# Minibinder substitutions against 3-isopropylmalate dehydratase

The target is 3-isopropylmalate dehydratase from Eubacteriales.

Target sequence: MSYIKCARIAGVLGNNVNTDVIYPARYLVLFAPDEVKRHLFEDIDPCLAPKLAGGGILAGENFGCGSAREQGLTALKYAGTELIVCKSFSRAFYRNGINNAVPLFIADCPEPLEELGGAGDTLEADFETGVLTNRTTGRTFSCSPTPAFITEVLKAGGIYPYYNLHKKELT

Starting binder, the first running best: MSARSAETDDPRLQFLRLMVDSVFFENVTEATVEETDELVDELKDKSVEEQKEAIIEFIEANAERGNITPERAQVLLDMARDF

The predicted pose of the binder on its target:
Amino acid sequence: MSYIKCARIAGVLGNNVNTDVIYPARYLVLFAPDEVKRHLFEDIDPCLAPKLAGGGILAGENFGCGSAREQGLTALKYAGTELIVCKSFSRAFYRNGINNAVPLFIADCPEPLEELGGAGDTLEADFETGVLTNRTTGRTFSCSPTPAFITEVLKAGGIYPYYNLHKKELT
Amino acid sequence: MSARSAETDDPRLQFLRLMVDSVFFENVTEATVEETDELVDELKDKSVEEQKEAIIEFIEANAERGNITPERAQVLLDMARDF
Repeated sequence: MSYIKCARIAGVLGNNVNTDVIYPARYLVLFAPDEVKRHLFEDIDPCLAPKLAGGGILAGENFGCGSAREQGLTALKYAGTELIVCKSFSRAFYRNGINNAVPLFIADCPEPLEELGGAGDTLEADFETGVLTNRTTGRTFSCSPTPAFITEVLKAGGIYPYYNLHKKELT
Repeated sequence: MSARSAETDDPRLQFLRLMVDSVFFENVTEATVEETDELVDELKDKSVEEQKEAIIEFIEANAERGNITPERAQVLLDMARDF
């Protein structure tokens, strides 16, 4: 069973996009879904957040460096972010993203970021095969497959929904 | 530097790692990632029962220290006991 995400790229970001760039620390007092999602990327481009409903982000190395606060991940989820494609993620951000079922795709292919696509392009990521397709240019890129357990957690909607689906089968 | 799938990733170890990481959900840092990685590394060659005992002790210790709420701790303990 494939786990495939397809999204129009709202923005292309560089390397070392830290968690304060993703979600400014001044809004850490907010918890309501409709409020937290509005502040995504506010300091670099306030027009990005509205485009993330069904959309995506393309970025370079070490996305989400710094402290991976839950609000940043839940804001991405509540915004309806369909796909985030990066050359790499910080370990803390990646683990928290999976726990919150944010679809984080690692584009560890040899091609540099600028060859993967641009804003307005539609990217399709097959997590189980590792194939990334730019549907706008027709190019494909071979990346590492996402481990099956991770895709099962993503399909379930995060670690707690995954547990609820399987707990009766494990007892 | 970067998160990536390990070529030898065992689904049980990945689930174990996610449970352990969940203890620090509200503020994950490089230090907490290192701590959880070291714990999983120590446990990867242990029996299932040894892994369960260690994870339960880890969750309980962090709940006593106030690092997780009692409600979240109970969810994690239920997961660990069913592991």

All structures and substitution effects here are computed predictions, not measurements.

1. Q: Binder Leu18, in helix 1, packs against the target's Phe149 and Ile159. Is serine in place of Leu18 predicted to be harmful or helpful?

A: Harmful, apparently, so it is dropped. The mutant cannot be placed confidently, but small, polar serine probably covers this hydrophobic patch poorly.

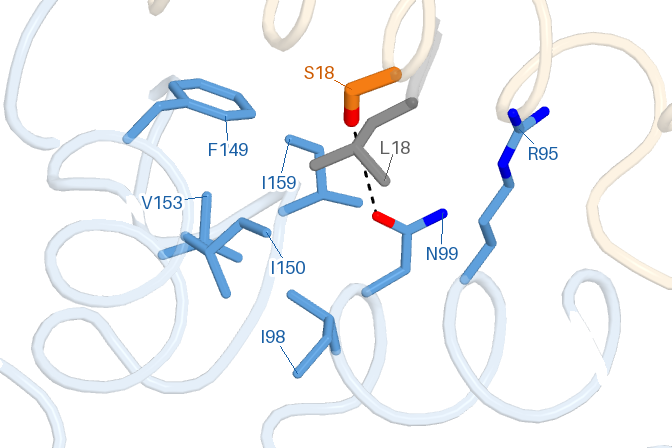
Serine in place of Leu18 near target Phe149 and Ile159, with the old side chain gray, the new orange and target residues blue. Throughout, dashed lines are the polar contacts of just the one model drawn; a bond that most other predictions lack is treated as absent in the text.

2. Q: Binder loop residue Phe25 rests on target Glu70 and Asn99. Is tyrosine in place of Phe25 predicted to improve on the running best?

A: No, roughly equal, and phenylalanine stays. No reliable pose shows what the added hydroxyl does.

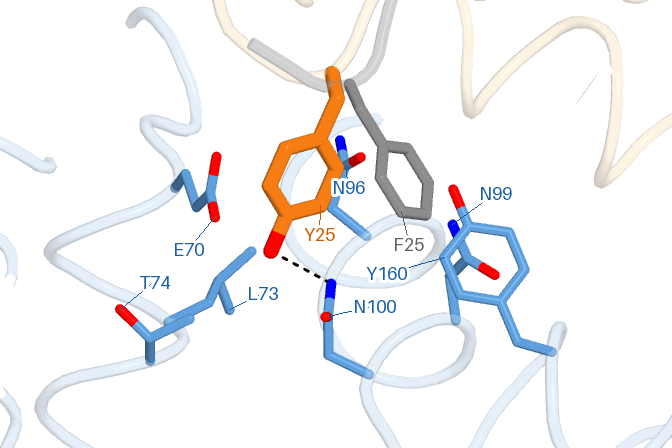
Tyrosine in place of Phe25, near target Glu70 and Asn99.

3. Q: In binder helix 4, Val75 touches target Tyr160, while Asp82 contacts and hydrogen-bonds to target Tyr163. How would you categorise the predicted effect on affinity of leucine in place of both Val75 and Asp82?

A: Affinity-reducing, and both are discarded. The pose is uncertain. Leucine cannot make aspartate's side-chain hydrogen bond, though either substitution could be responsible.

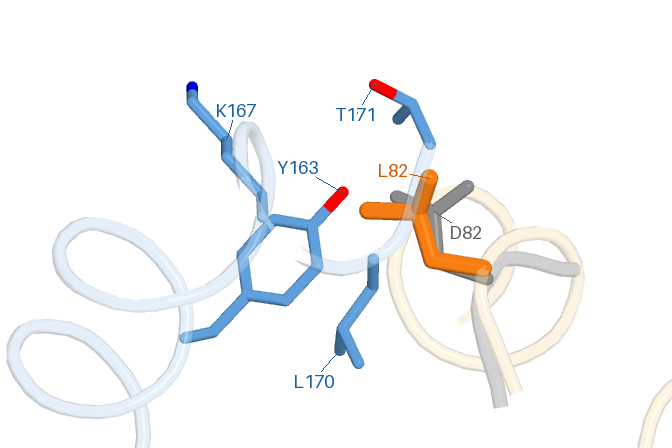
Leucine in place of Asp82 near target Tyr163, overlaid on the earlier design's pose.

4. Q: Binder Asp21, in helix 1, forms a salt bridge with target Arg95, and the binder's loop residue Glu26 grazes target Arg69 and Glu70. With glutamate in place of Asp21 and serine in place of Glu26, how well is this mutant expected to bind?

A: Probably less well than before, so neither is kept. With two substitutions and no dependable pose, the cause is unresolved.

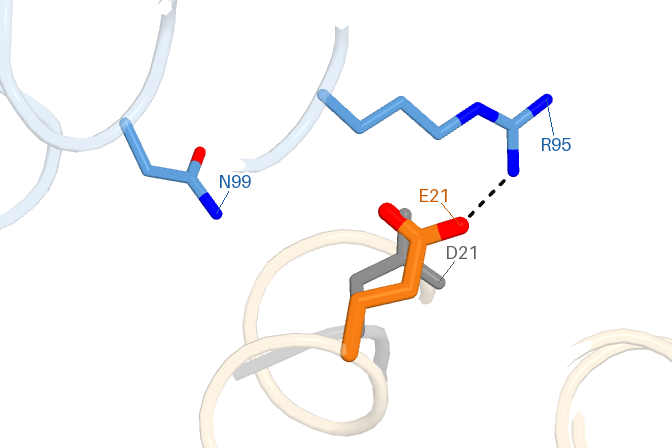
Glutamate in place of Asp21, near target Arg95 and Asn99.

5. Q: Binder Asp21 pairs with target Arg95, and binder Asp37, in helix 2, with target Arg91 and Arg95. Do glutamate in place of Asp21 and tryptophan in place of Asp37 improve predicted binding?

A: No, they make it worse and are dropped. No confident pose emerges. Tryptophan removes a charge suited to the arginines, but the longer acid at 21, shared with the previous mutant, may also be at fault.

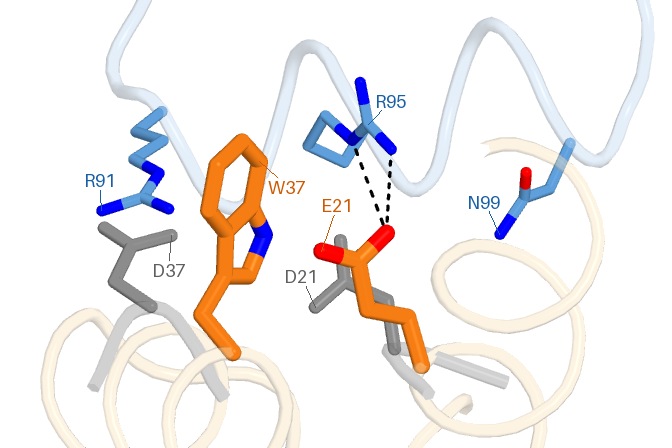
Glutamate in place of Asp21 and tryptophan in place of Asp37, near target Arg91 and Arg95.

6. Q: Binder Ser22, in helix 1, brushes target Asn99, Ile159 and Tyr160. Is phenylalanine in place of Ser22 predicted to be harmful or helpful?

A: Harmful, apparently, so serine remains. The pose is unreliable, but the ring may be too bulky here.

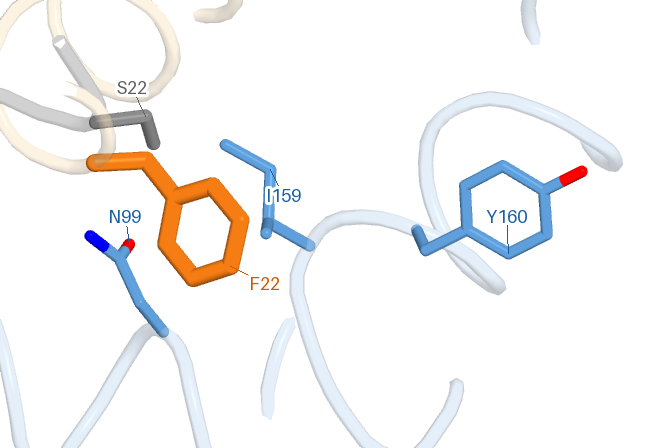
Phenylalanine in place of Ser22, near target Asn99, Ile159 and Tyr160.

7. Q: Binder loop residue Asn27 skims target Ser67 and Arg69, and binder Val33, in helix 2, packs against target Arg91 and Ala92. Are histidine in place of Asn27 and tryptophan in place of Val33 predicted to improve on the running best?

A: No, a step backward, and neither is retained. Tryptophan might crowd the target's helix, but the pose is uncertain and histidine's share is unknown.

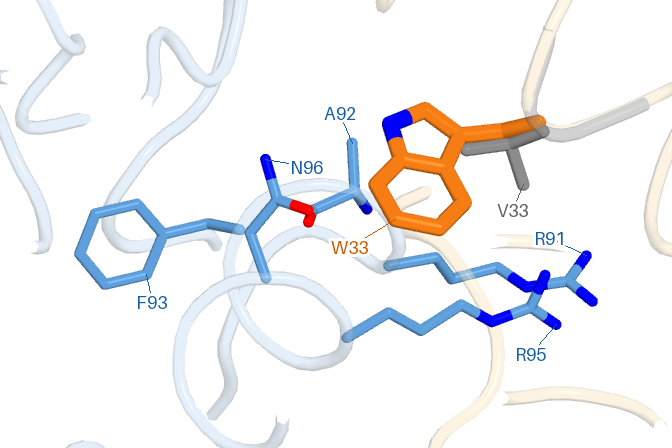
Tryptophan in place of Val33 near target Arg91 and Ala92, overlaid on the earlier design's pose.

8. Q: Binder Arg17, in helix 1, lies against the like-charged target Arg95, and binder Leu76, in helix 4, grazes target Tyr160. How would you categorise the predicted effect on affinity of lysine in place of Arg17 with phenylalanine in place of Leu76?

A: Affinity-reducing, so both go. Lysine keeps the positive charge and phenylalanine adds bulk, but no trustworthy pose explains the loss.

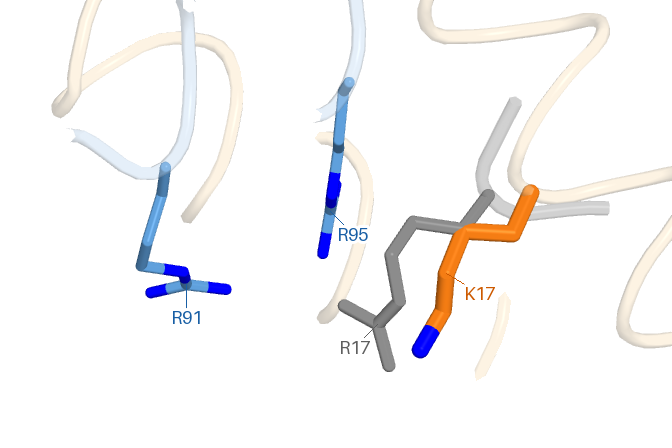
Lysine in place of Arg17, near target Arg91 and Arg95.

9. Q: Binder Ser2, in the opening loop, only just reaches target Arg91. With isoleucine in place of Ser2, how well is the mutant expected to bind?

A: Probably about as well as before, so the starting design remains the running best. Isoleucine brushes target Ser88, Phe89 and Arg91, seemingly too lightly to matter.

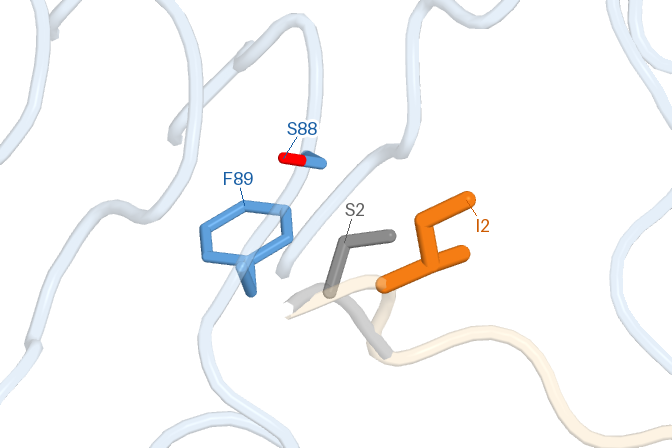
Isoleucine in place of Ser2, near target Ser88 and Phe89.

10. Q: Binder Arg72, in helix 4, forms a salt bridge with target Glu70 and leans on target Tyr160. Does glutamate in place of Arg72 improve predicted binding?

A: No, it makes it worse, and arginine stays. The pose is uncertain, but reversing the charge likely turns attraction to Glu70 into repulsion.

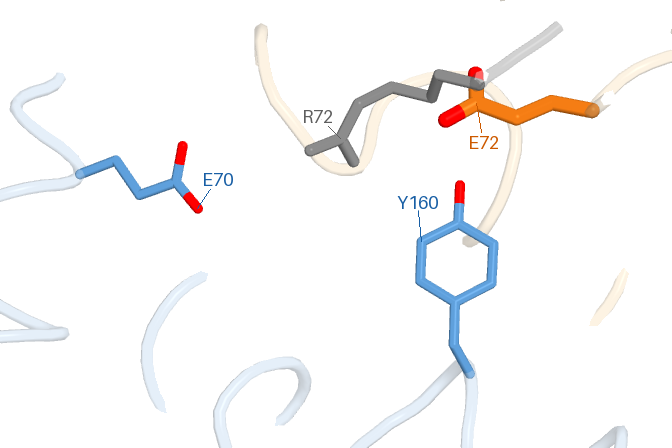
Glutamate in place of Arg72, near target Glu70 and Tyr160.

11. Q: Binder loop residue Val28 makes a backbone hydrogen bond with target Ala68 and packs against target Ala92 and Asn96. Is methionine in place of Val28 predicted to be harmful or helpful?

A: Helpful, apparently, by a large margin, and this becomes the running best. Methionine keeps those contacts and also reaches target Arg95. The binder's Phe25 and Glu26 gain backbone hydrogen bonds to target Asn96 and Glu70 respectively, and Phe25 shifts from target Asn99 to Asn100. The longer, flexible side chain probably fills the site better and seats the whole loop.

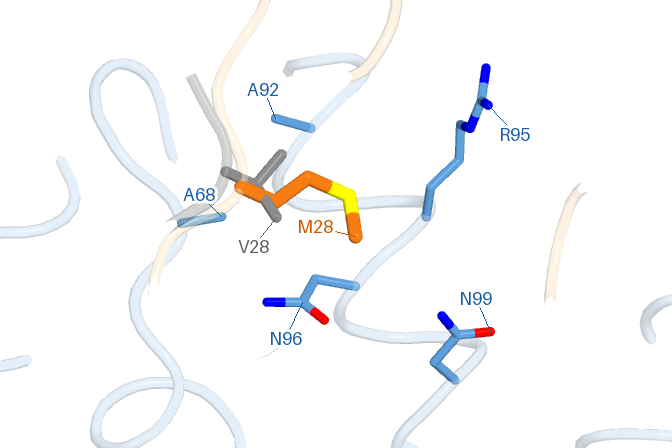
Methionine in place of Val28, near target Ala68, Ala92, Arg95 and Asn96.

12. Q: Binder Ala3, in the opening loop, now has no stable target contact, and binder Pro11, in helix 1, grazes target Phe149 and Leu170. Are lysine in place of Ala3 and arginine in place of Pro11 predicted to improve on the running best?

A: Yes, an improvement, and both are carried forward. Arg11 packs against Phe149 and Leu170 and forms a salt bridge with target Glu152, while binder Arg4 gains a hydrogen bond to target Thr171's backbone. Lys3 makes no lasting contact, which points toward Arg11, though neither is tested alone.

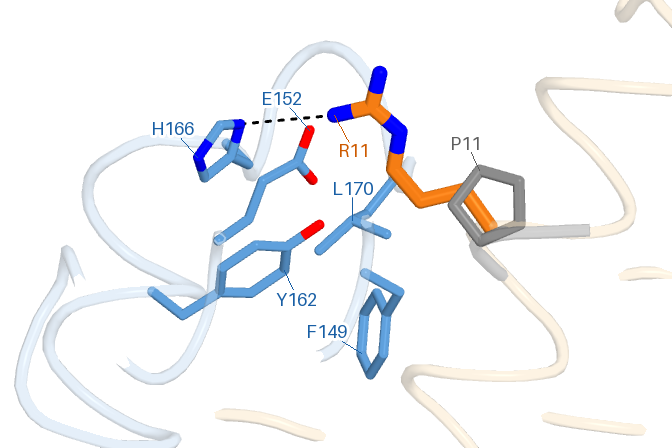
Arginine in place of Pro11, near target Phe149, Glu152 and Leu170.

13. Q: Binder Phe15, in helix 1, nestles among target Phe149, Ile159, Tyr162, Tyr163 and Leu170. How would you categorise the predicted effect on affinity of methionine in place of Phe15?

A: Strongly affinity-reducing, so it is dropped. Methionine gains target His166 but loses Phe149 and Ile159, and binder Arg4 and Arg12 lose hydrogen bonds to the target's backbone. A thin chain probably cannot fill this pocket as the ring does.

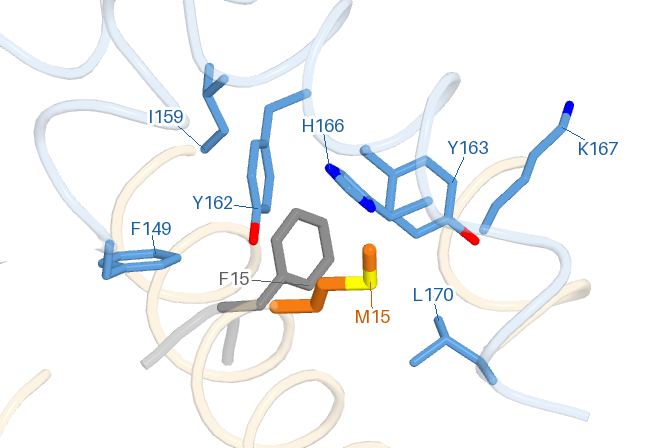
Methionine in place of Phe15, near target Phe149, Ile159, Tyr162 and Tyr163.

14. Q: Binder Val75 sits against target Tyr160. With asparagine in place of Val75, how well is the mutant expected to bind?

A: Probably about as well as before, and valine stays. Asparagine still meets Tyr160, suggesting that this contact need not be hydrophobic. Binder Arg4 loses its bond to target Thr171 at no evident cost.

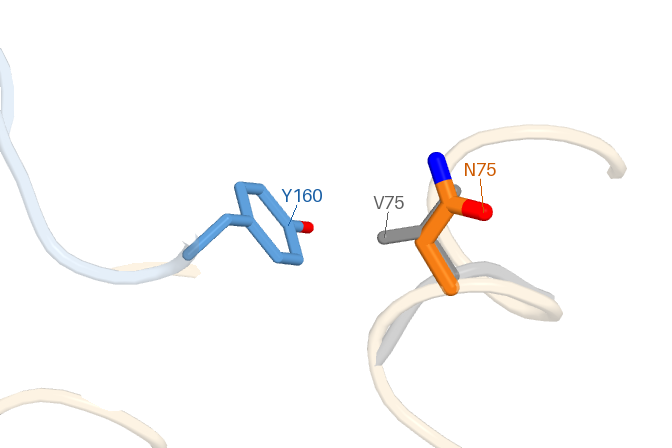
Asparagine in place of Val75, beside target Tyr160.

15. Q: Binder Phe15 touches the target's Phe149, Ile159, Tyr162, Tyr163 and Leu170. Does histidine in place of Phe15 improve predicted binding?

A: No, it makes it far worse, and phenylalanine stays. Of those partners, histidine keeps only Leu170. Taken with the methionine mutant, this suggests that the pocket needs both size and a nonpolar ring.

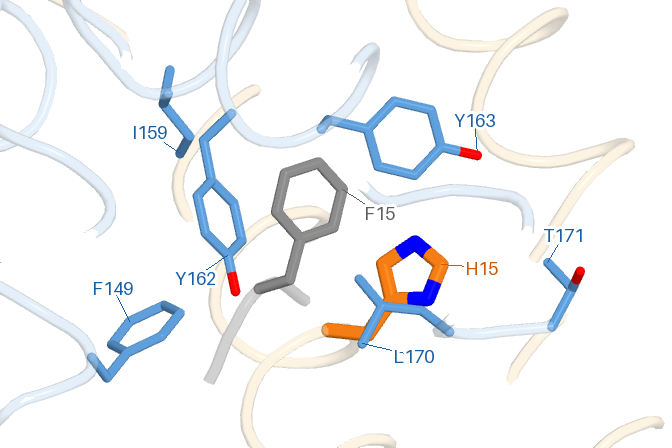
Histidine in place of Phe15, near target Phe149, Tyr162, Tyr163 and Leu170.

16. Q: Binder Arg4, in the opening loop, hydrogen-bonds to the backbone of target Glu169 and Thr171. Is glutamine in place of Arg4 predicted to be harmful or helpful?

A: Neither, apparently, and arginine is kept. Glutamine holds no steady contact, so these bonds between chain ends probably contribute little.

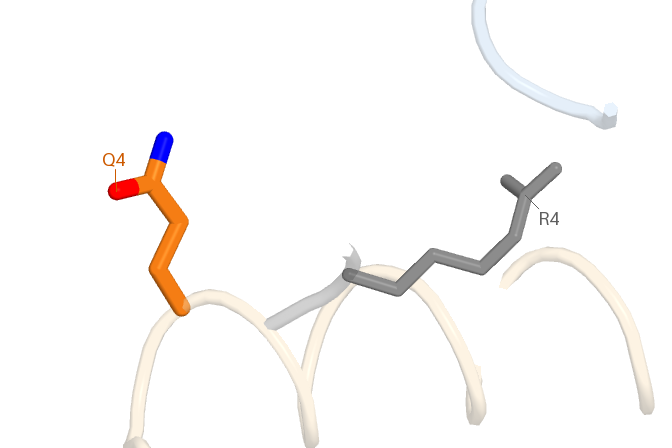
Glutamine in place of Arg4, with the old binder overlaid on the new pose and no target residue close enough to draw.

17. Q: Binder Phe25 now packs against target Glu70 and Asn100, and its backbone hydrogen-bonds to target Asn96. Is leucine in place of Phe25 predicted to improve on the running best?

A: Yes, an improvement, and it is kept. Leucine retains the Asn96 bond, packs against target Glu70, Asn96 and Asn99, and takes over the backbone bond to Glu70 from binder Glu26. Binder Asn27 gains a hydrogen bond to target Ser67. Whereas tyrosine changed little, a smaller side chain may let the loop settle more snugly.

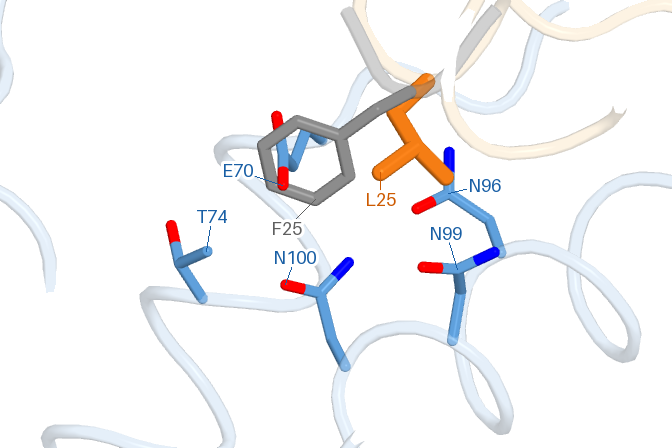
Leucine in place of Phe25, near target Glu70, Asn96 and Asn99.

The overall best design carries Lys3, Arg11, Leu25 and Met28. It has a confidently modelled interface and is predicted to bind far better than the start.

Final sequence: MSKRSAETDDRRLQFLRLMVDSVFLENMTEATVEETDELVDELKDKSVEEQKEAIIEFIEANAERGNITPERAQVLLDMARDF

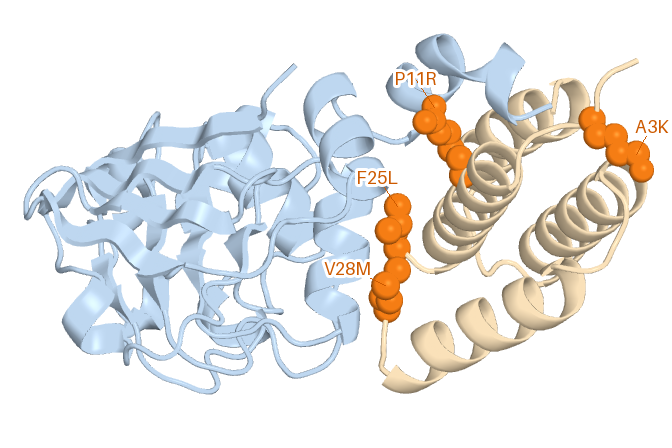
The final complex, with the target pale blue, the binder pale orange and side chains that differ from the start as orange spheres.

For this target, the predictions favor phenylalanine at binder position 15 and leucine at 18, covering the hydrophobic patch around target Phe149 and Ile159. In the binder's loop, they favor methionine at 28 against target Ala92, Arg95 and Asn96, and leucine at 25, both with backbone hydrogen bonds to the target. They also favor complementary charges: arginine at 72 for target Glu70, probably arginine at 11 for target Glu152 and Glu169, and, less certainly, aspartates at 21 and 37 facing the target's Arg95 and Arg91.

They disfavor methionine or histidine at binder position 15, serine at 18, a bulky ring at 22 and an acid at 72. Tryptophan at 33 or 37 is suspect, though tested only alongside other substitutions. The single substitutions at 2, 4 and 75 make little predicted difference.